User: A glutamate lies among greasy side chains on the strands of my target, ribosome maturation factor RimP from Tumebacillus. How does my minibinder meet it?

Target: MTMESLDMFEPVSGLEDLVQILETLFADDRVSVRLEMQMERGEAVTELVLAQFNGRLDLCDIVMSELEEEVALEFLFQEMSGPEEAEEPSVVTMPIDPQDTEVDLHEQKVTLESGLFTLTLTRLPKDLA

Starting binder: LPEYDLREREYKGKKYYSSLFPRDDEDGNEVYIQIIRIGGNILTYNVFTKTKDGVIQKEVTEEL

Predicted structure:
């Protein structure tokens, strides 16, 4: 099995719409990427940064475990620092809880919360022409 | 990484590595892996181990 690509996710059909929105909103632009995981420490809630970088979105895909018990979003970014483009993608995988997922869409920013994970994608300005 | 399922995948002819889902380590702690960088023959990733007292983060670099 060389590729896991699912045409339709009946329980997660909202994720296909989200993927389309993300690919449309961030096409050809630099994106600031931040993945966080919330954890409780006594009575306090803290956030751990799992990934943070800037890049161009190359692929957003819905992936499922072999027994289809787990679903995640997998992102490939082309890092844009320094030379024109690197050959190796930057990878972010965000586990998705279909029963506990919220999306907050703004003009330049998407916040996706699922379970204990928060992914924030922010379109970066084209400062220098 | 005895129990980590780092899998090689391919997109448009480019290889990359991912760890799709959390798995338990030998002590039963849930482990998350996030890829930092794949460059040449070197893979760098973070391992996050959820213990009852908090999350332990360790950066790992391996030759492929």
């Amino acid at each position: 099995m060389t590729m896991e690509s699912l045409d339709m996710f009946e329980p997660v059909s909202g994720l296909e719409d989200l993927v389309q929105i993300l690919e449309t909103l961030f096409a050809d632009d630099r994106v600031s990427v931040r993945l966080e995981m919330q954890m409780e420490r006594g009575e306090a809630v803290t956030e751990l940064v799992l990934a943070q970088f800037n890049g161009r979105l190359d692929l957003c895909d819905i992936v499922m475990s072999e027994l289809e018990e787990e679903v995640a979003l997998e992102f490939l970014f082309q890092e844009m620092s320094g030379p024109e483009e690197a050959e190796e993608p930057s990878v972010v995988t965000m586990p998705i809880d279909p029963q506990d997922t919220e999306v907050d869409l703004h003009e330049q920013k998407v916040t996706l919360e699922s379970g204990l994970f928060t992914l924030t994608l922010t379109r970066l300005p084209k400062d220098l022409a | 990484l005895p129990e980590y399922d780092l899998r090689e995948r391919e997109y448009k002819g480019k290889k990359y590595y991912s760890s799709l889902f959390p798995r338990d380590d030998e002590d039963g702690n849930e482990v998350y892996i996030q890829i930092i960088r794949i460059g040449g023959n070197i893979l760098t990733y973070n391992v996050f181990t959820k213990t009852k007292d908090g999350v332990i983060q360790k950066e790992v670099t391996e030759e492929l």

Reply: That is the target's E74, which hydrogen bonds with binder Y16 and S18. Elsewhere, binder F21 lies against target V71 and A72, and binder F48 against target L48 and L50. All structures and outcomes here are computed predictions, plausible but untested by experiment. Each variant is compared with the reference, the best binder so far.

User: What about Q to N at position 34 with I to M at position 36?

Reply: Q34 grazes several target residues, including L50 and T93; I36 has no lasting contact. The modelled interaction is about the same, so the reference stays. N34 hydrogen bonds to target L50's backbone and M36 brushes target S90, apparently for little net gain.

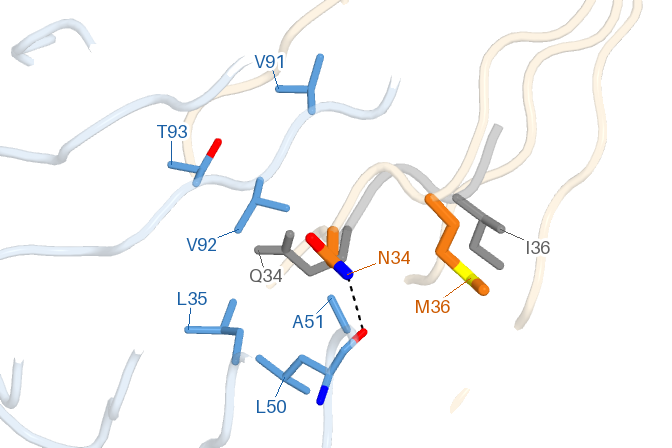
Positions 34 and 36 go from Q and I (gray) to N and M (orange), near target L50, V91 and T93 (blue). Dashes in these pictures mark polar contacts in a single prediction; the text goes by what most predictions agree on, which may be fewer bonds.

User: And I to L at position 38?

Reply: I38 just reaches target E88. The modelled interaction gets stronger, making this the reference. Leucine rests against E88, perhaps because its branching fits better, and binder R9 and Y11 gain polar contacts with target D61 and D58.

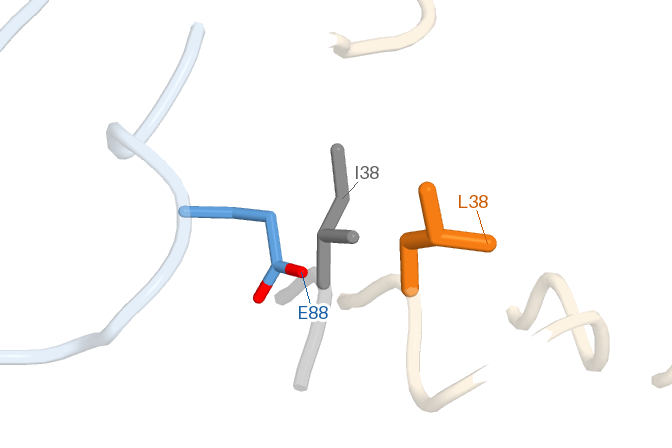
I to L at position 38, beside target E88.

User: S to D at position 19?

Reply: S19's backbone hydrogen bonds to target T93. This substitution weakens the modelled interaction and leaves the binder's placement uncertain. Aspartate may disturb the loop shape that presents this backbone.

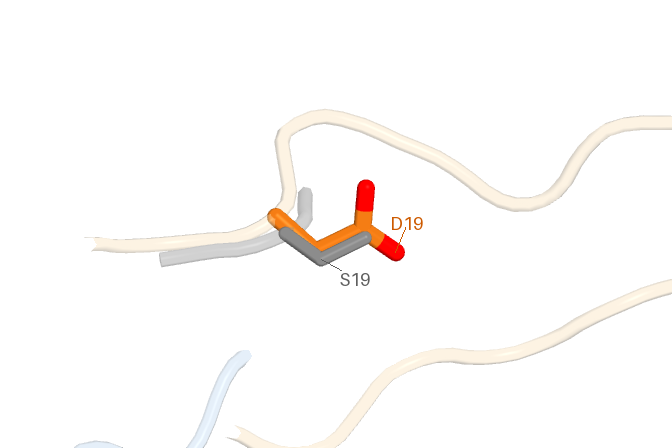
S to D at position 19, with no target residue close enough to draw.

User: Y to R at position 16?

Reply: Y16 hydrogen bonds to target E74 and lies against L76, P89 and V91. The modelled interaction becomes much weaker, with no reliable pose. Arginine could pair with glutamate, but probably cannot replace a ring on that nonpolar patch.

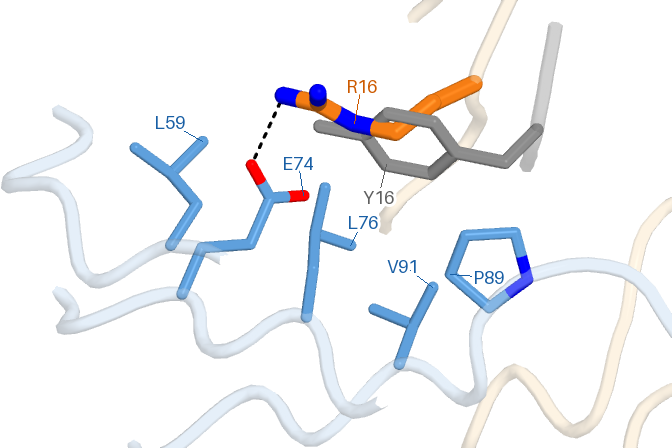
Y to R at position 16, near target E74, L76, P89 and V91.

User: What does R to M at position 9 do?

Reply: R9 forms salt bridges with target D61 and E74 and touches V63. With methionine, the modelled interaction is weaker and the pose doubtful. The charge is gone, though that need not be the cause.

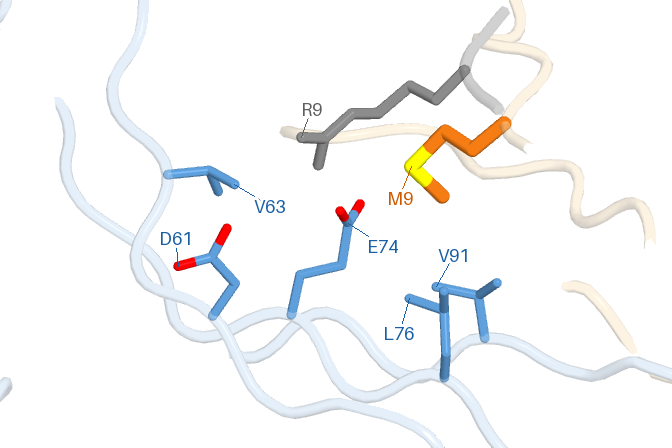
R to M at position 9, near target D61, V63 and E74.

User: P to D at position 22?

Reply: P22 leans on target P95. The modelled interaction weakens. D22 finds no steady partner, and neighbouring F21 loses target M64, V71 and A72, suggesting that proline's rigidity helps position that ring.

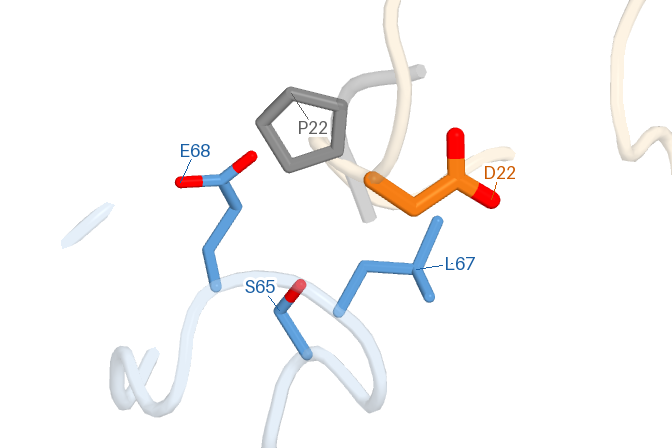
P to D at position 22, near target S65, L67 and E68, with the old binder laid onto the new pose.

User: G to S at position 54?

Reply: G54 has no regular target partner. The modelled interaction hardly changes, and glycine stays. Serine only skims target M39, probably too lightly to matter.

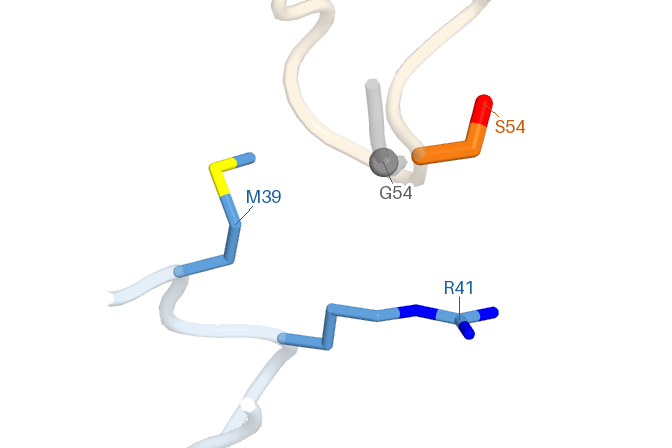
G to S at position 54, near target M39 and R41.

User: R to N at position 9?

Reply: This again removes the arginine bridging target D61 and E74. The modelled interaction holds about level, and the reference stands. N9 makes no lasting contact, so those bridges seem dispensable; the contacts don't explain why methionine fares worse.

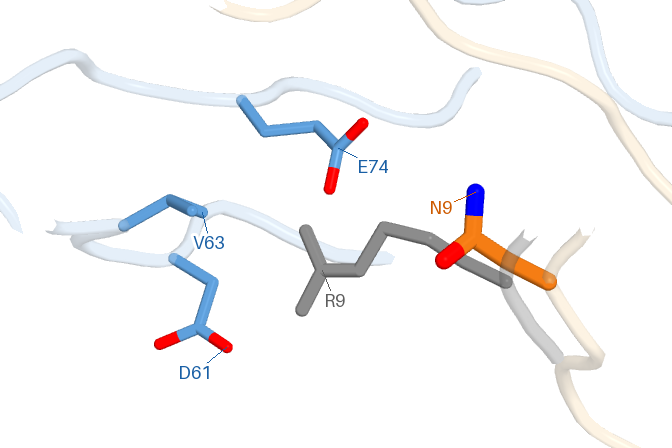
R to N at position 9, near target D61, V63 and E74.

User: How about L to I at position 20?

Reply: L20 sits against target V63. The modelled interaction gets weaker, although isoleucine keeps V63 and adds target T93. Contacts alone don't account for this; branching nearer the backbone may strain the loop.

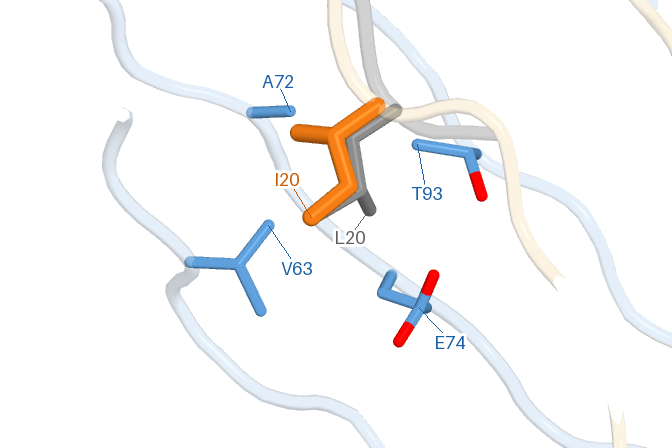
L to I at position 20, near target V63 and T93.

User: R to P at position 7 with L to R at position 20?

Reply: R7 has no steady partner, while L20 meets target V63. The modelled interaction weakens sharply, and no dependable pose emerges. Proline may break the first strand, or arginine may put charge against a greasy spot.

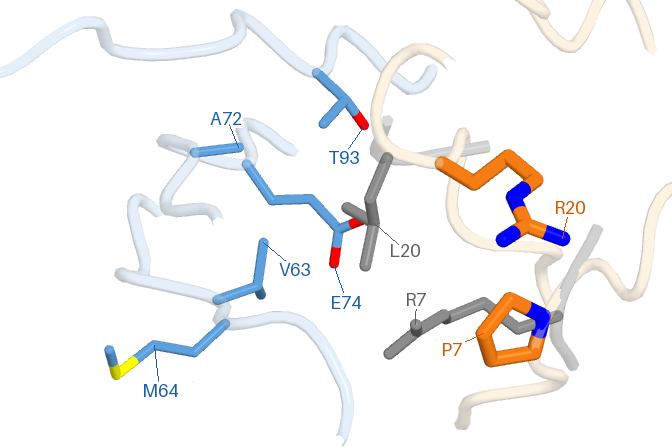
R to P at position 7 and L to R at position 20, near target V63, A72 and E74.

User: S to D at position 19 with P to A at position 22?

Reply: The old residues contact target T93 and P95, respectively. This variant's modelled interaction is far weaker, its pose unresolved. D19 alone costs less, so losing proline probably unsettles the loop further.

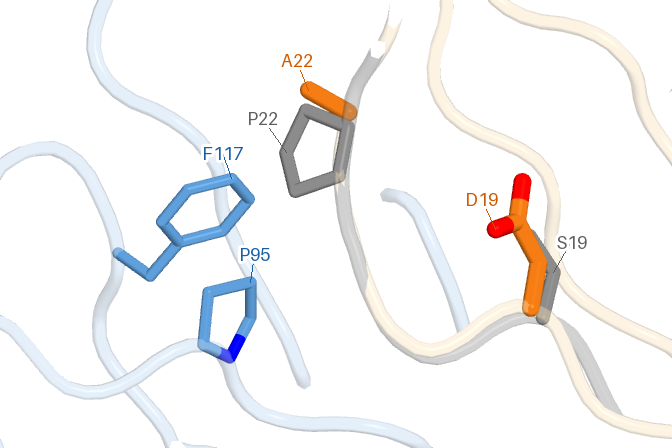
S to D at position 19 and P to A at position 22, near target P95 and F117.

User: R to Y at position 23 with G to L at position 54?

Reply: R23 forms a salt bridge with target E70; G54 has no stable contact. A much weaker modelled interaction results, without a trustworthy pose. Either the lost charge pair or a crowded glycine loop could be responsible.

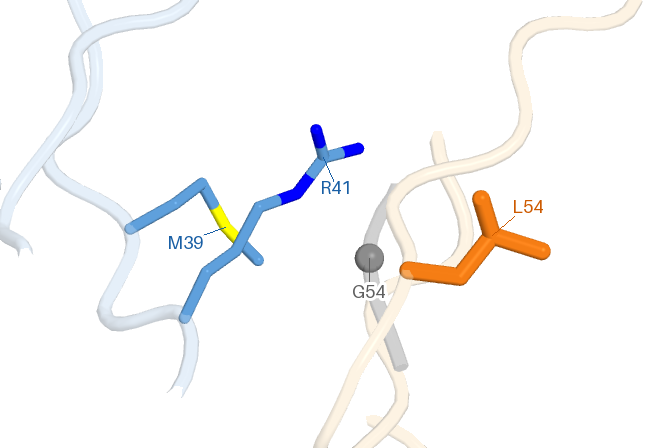
G to L at position 54, laid onto the reference pose near target M39 and R41.

User: R to K at position 23 with I to A at position 33?

Reply: R23 pairs with target E70, and I33 has no consistent target contact. The modelled interaction gets far weaker, and placement is unclear. Lysine keeps the charge but changes its reach, while alanine may hollow the binder's core; neither effect is isolated.

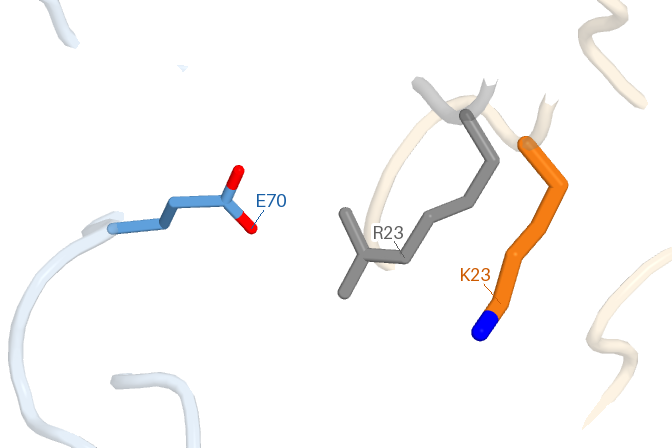
R to K at position 23, beside target E70.

User: R to V at position 9 with F to H at position 21?

Reply: R9 bridges target D61 and E74; F21 covers target M64, S65 and E70 through A72. The pair greatly weakens the modelled interaction, leaving no convincing pose. Smaller, more polar histidine may cover that patch poorly, though valine could contribute.

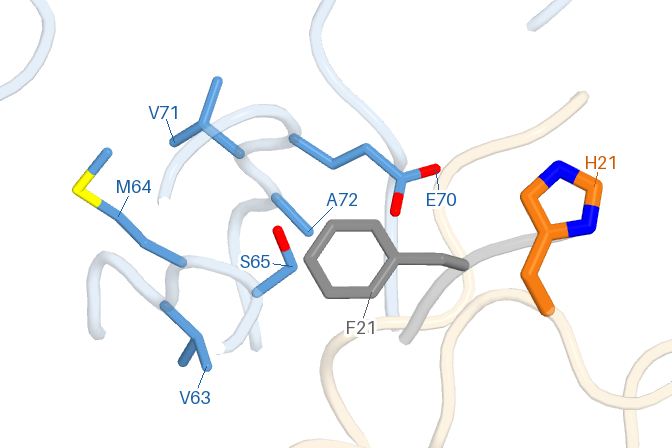
F to H at position 21, laid onto the reference pose near target S65, V71 and A72.

User: R to I at position 7 with S to R at position 19?

Reply: R7 lacks a steady contact, and S19's backbone bonds to target T93. The modelled interaction comes out weaker, with an uncertain pose. That fits a loop preferring small serine, but position 7 may share the blame.

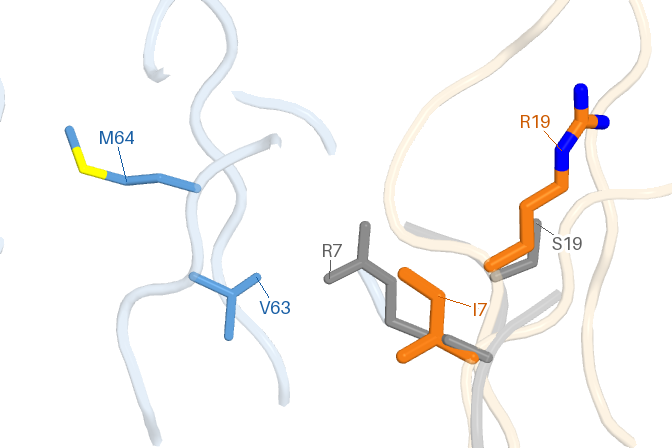
R to I at position 7 and S to R at position 19, near target V63 and M64.

User: R to W at position 9 with K to D at position 50?

Reply: R9 pairs with target D61 and E74, and K50 touches target L116. The modelled interaction strengthens, and both substitutions enter the reference. W9 lies against target L59, E74, L76 and V91, while D50 forms a salt bridge with target R41. The binder shifts: its R7 now pairs with target E74, while its P22 and R23 lose target P95 and E70. Broader nonpolar coverage, new charge pairs or both may explain the gain.

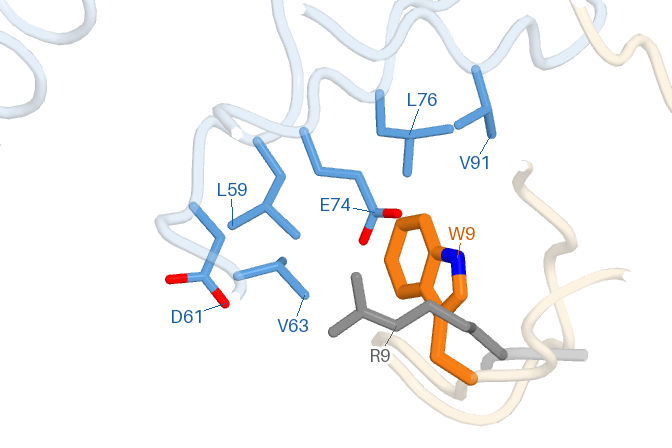
R to W at position 9, near target L59, E74, L76 and V91.

User: I to N at position 35 with I to M at position 36?

Reply: I35 touches target A51 and F53; I36 bonds backbone to backbone with target V91. The modelled interaction grows stronger, so this becomes the reference. Both new residues keep those contacts, and N35 adds hydrogen bonds to target E79, S90 and V91's backbone. These plausibly outweigh losses such as binder R37's salt bridge to target E79, though methionine may also help.

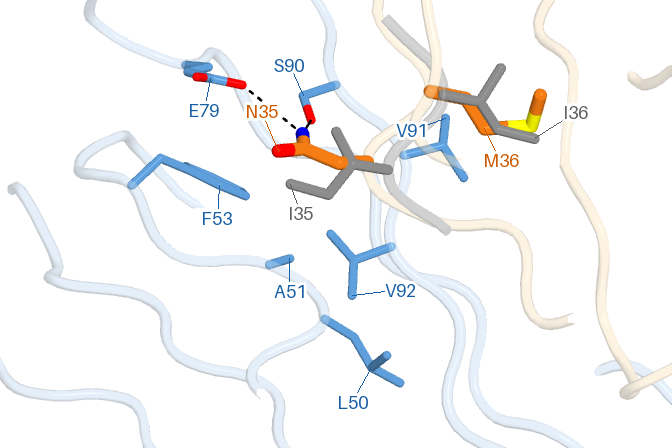
I to N at position 35 and I to M at position 36, near target F53, E79, S90 and V91.

User: Y to S at position 16 with F to I at position 21?

Reply: Y16 now rests on target L76 and P89, and F21 on target S65, E70 through A72, and P95. The modelled interaction is much weaker, with no settled pose. Removing both rings probably strips away too much packing.

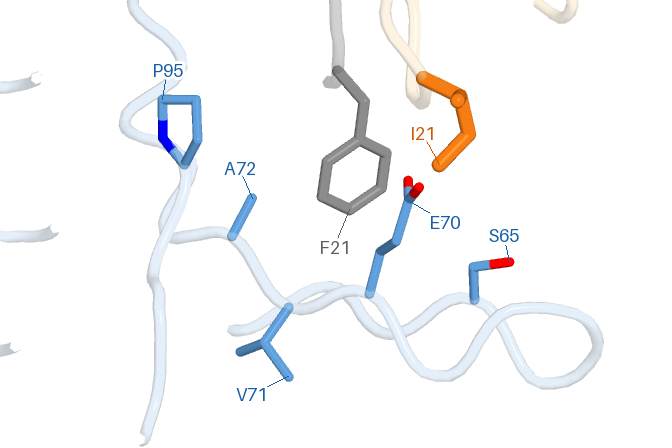
F to I at position 21, near target S65, V71, A72 and P95.

User: R to K at position 7 with L to S at position 38?

Reply: R7 touches target V63 and pairs with E74; L38 shares a backbone hydrogen bond with target P89. Here the modelled interaction weakens greatly. K7 and S38 merely graze those partners, and binder S19 and L20 lose target T93. Either substitution might loosen the wider interface.

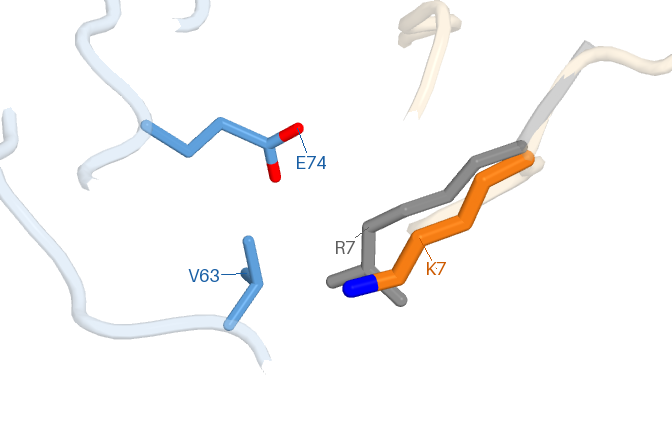
R to K at position 7, near target V63 and E74.

User: Which design is best overall?

Reply: It is this one: LPEYDLREWEYKGKKYYSSLFPRDDEDGNEVYIQNMRLGGNILTYNVFTDTKDGVIQKEVTEEL

It carries W9, N35, M36, L38 and D50. Its modelled interaction is far stronger than the starting binder's, and its interface is confidently predicted.

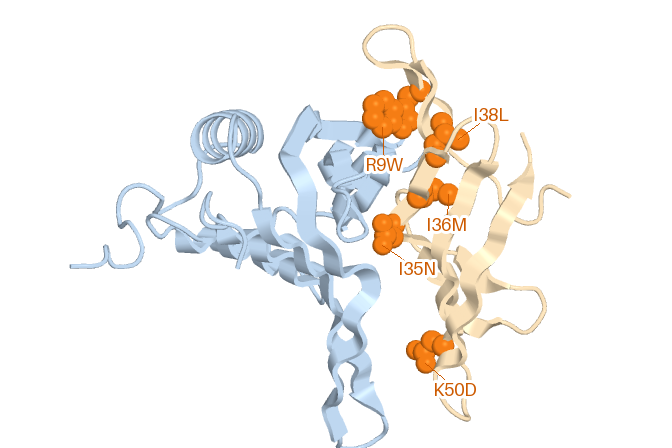
The final complex, with the target pale blue, the binder pale orange and changed side chains as orange spheres.

User: What does this target want from a binder?

Reply: The predictions favor aromatic rings at binder positions 9, 11 and 16, over the target's nonpolar patch around L59, L76 and V91, with binder R7, W9 and S18 giving target E74 polar partners. In the loop, they favor serine at 19, leucine at 20, phenylalanine at 21 and probably proline at 22.

They also favor backbone pairing from positions 35, 36 and 38 to target V91 and P89, with asparagine at 35 reaching target E79 and S90, and leucine at 38. Nonpolar F48 and V55 on the binder cover target L48, and an acid at 50 complements target R41.

The predictions discourage removing the rings at 16 and 21, or putting charge at 19, 20 or 22. Even leucine to isoleucine can be costly, though lessons from paired substitutions remain tentative.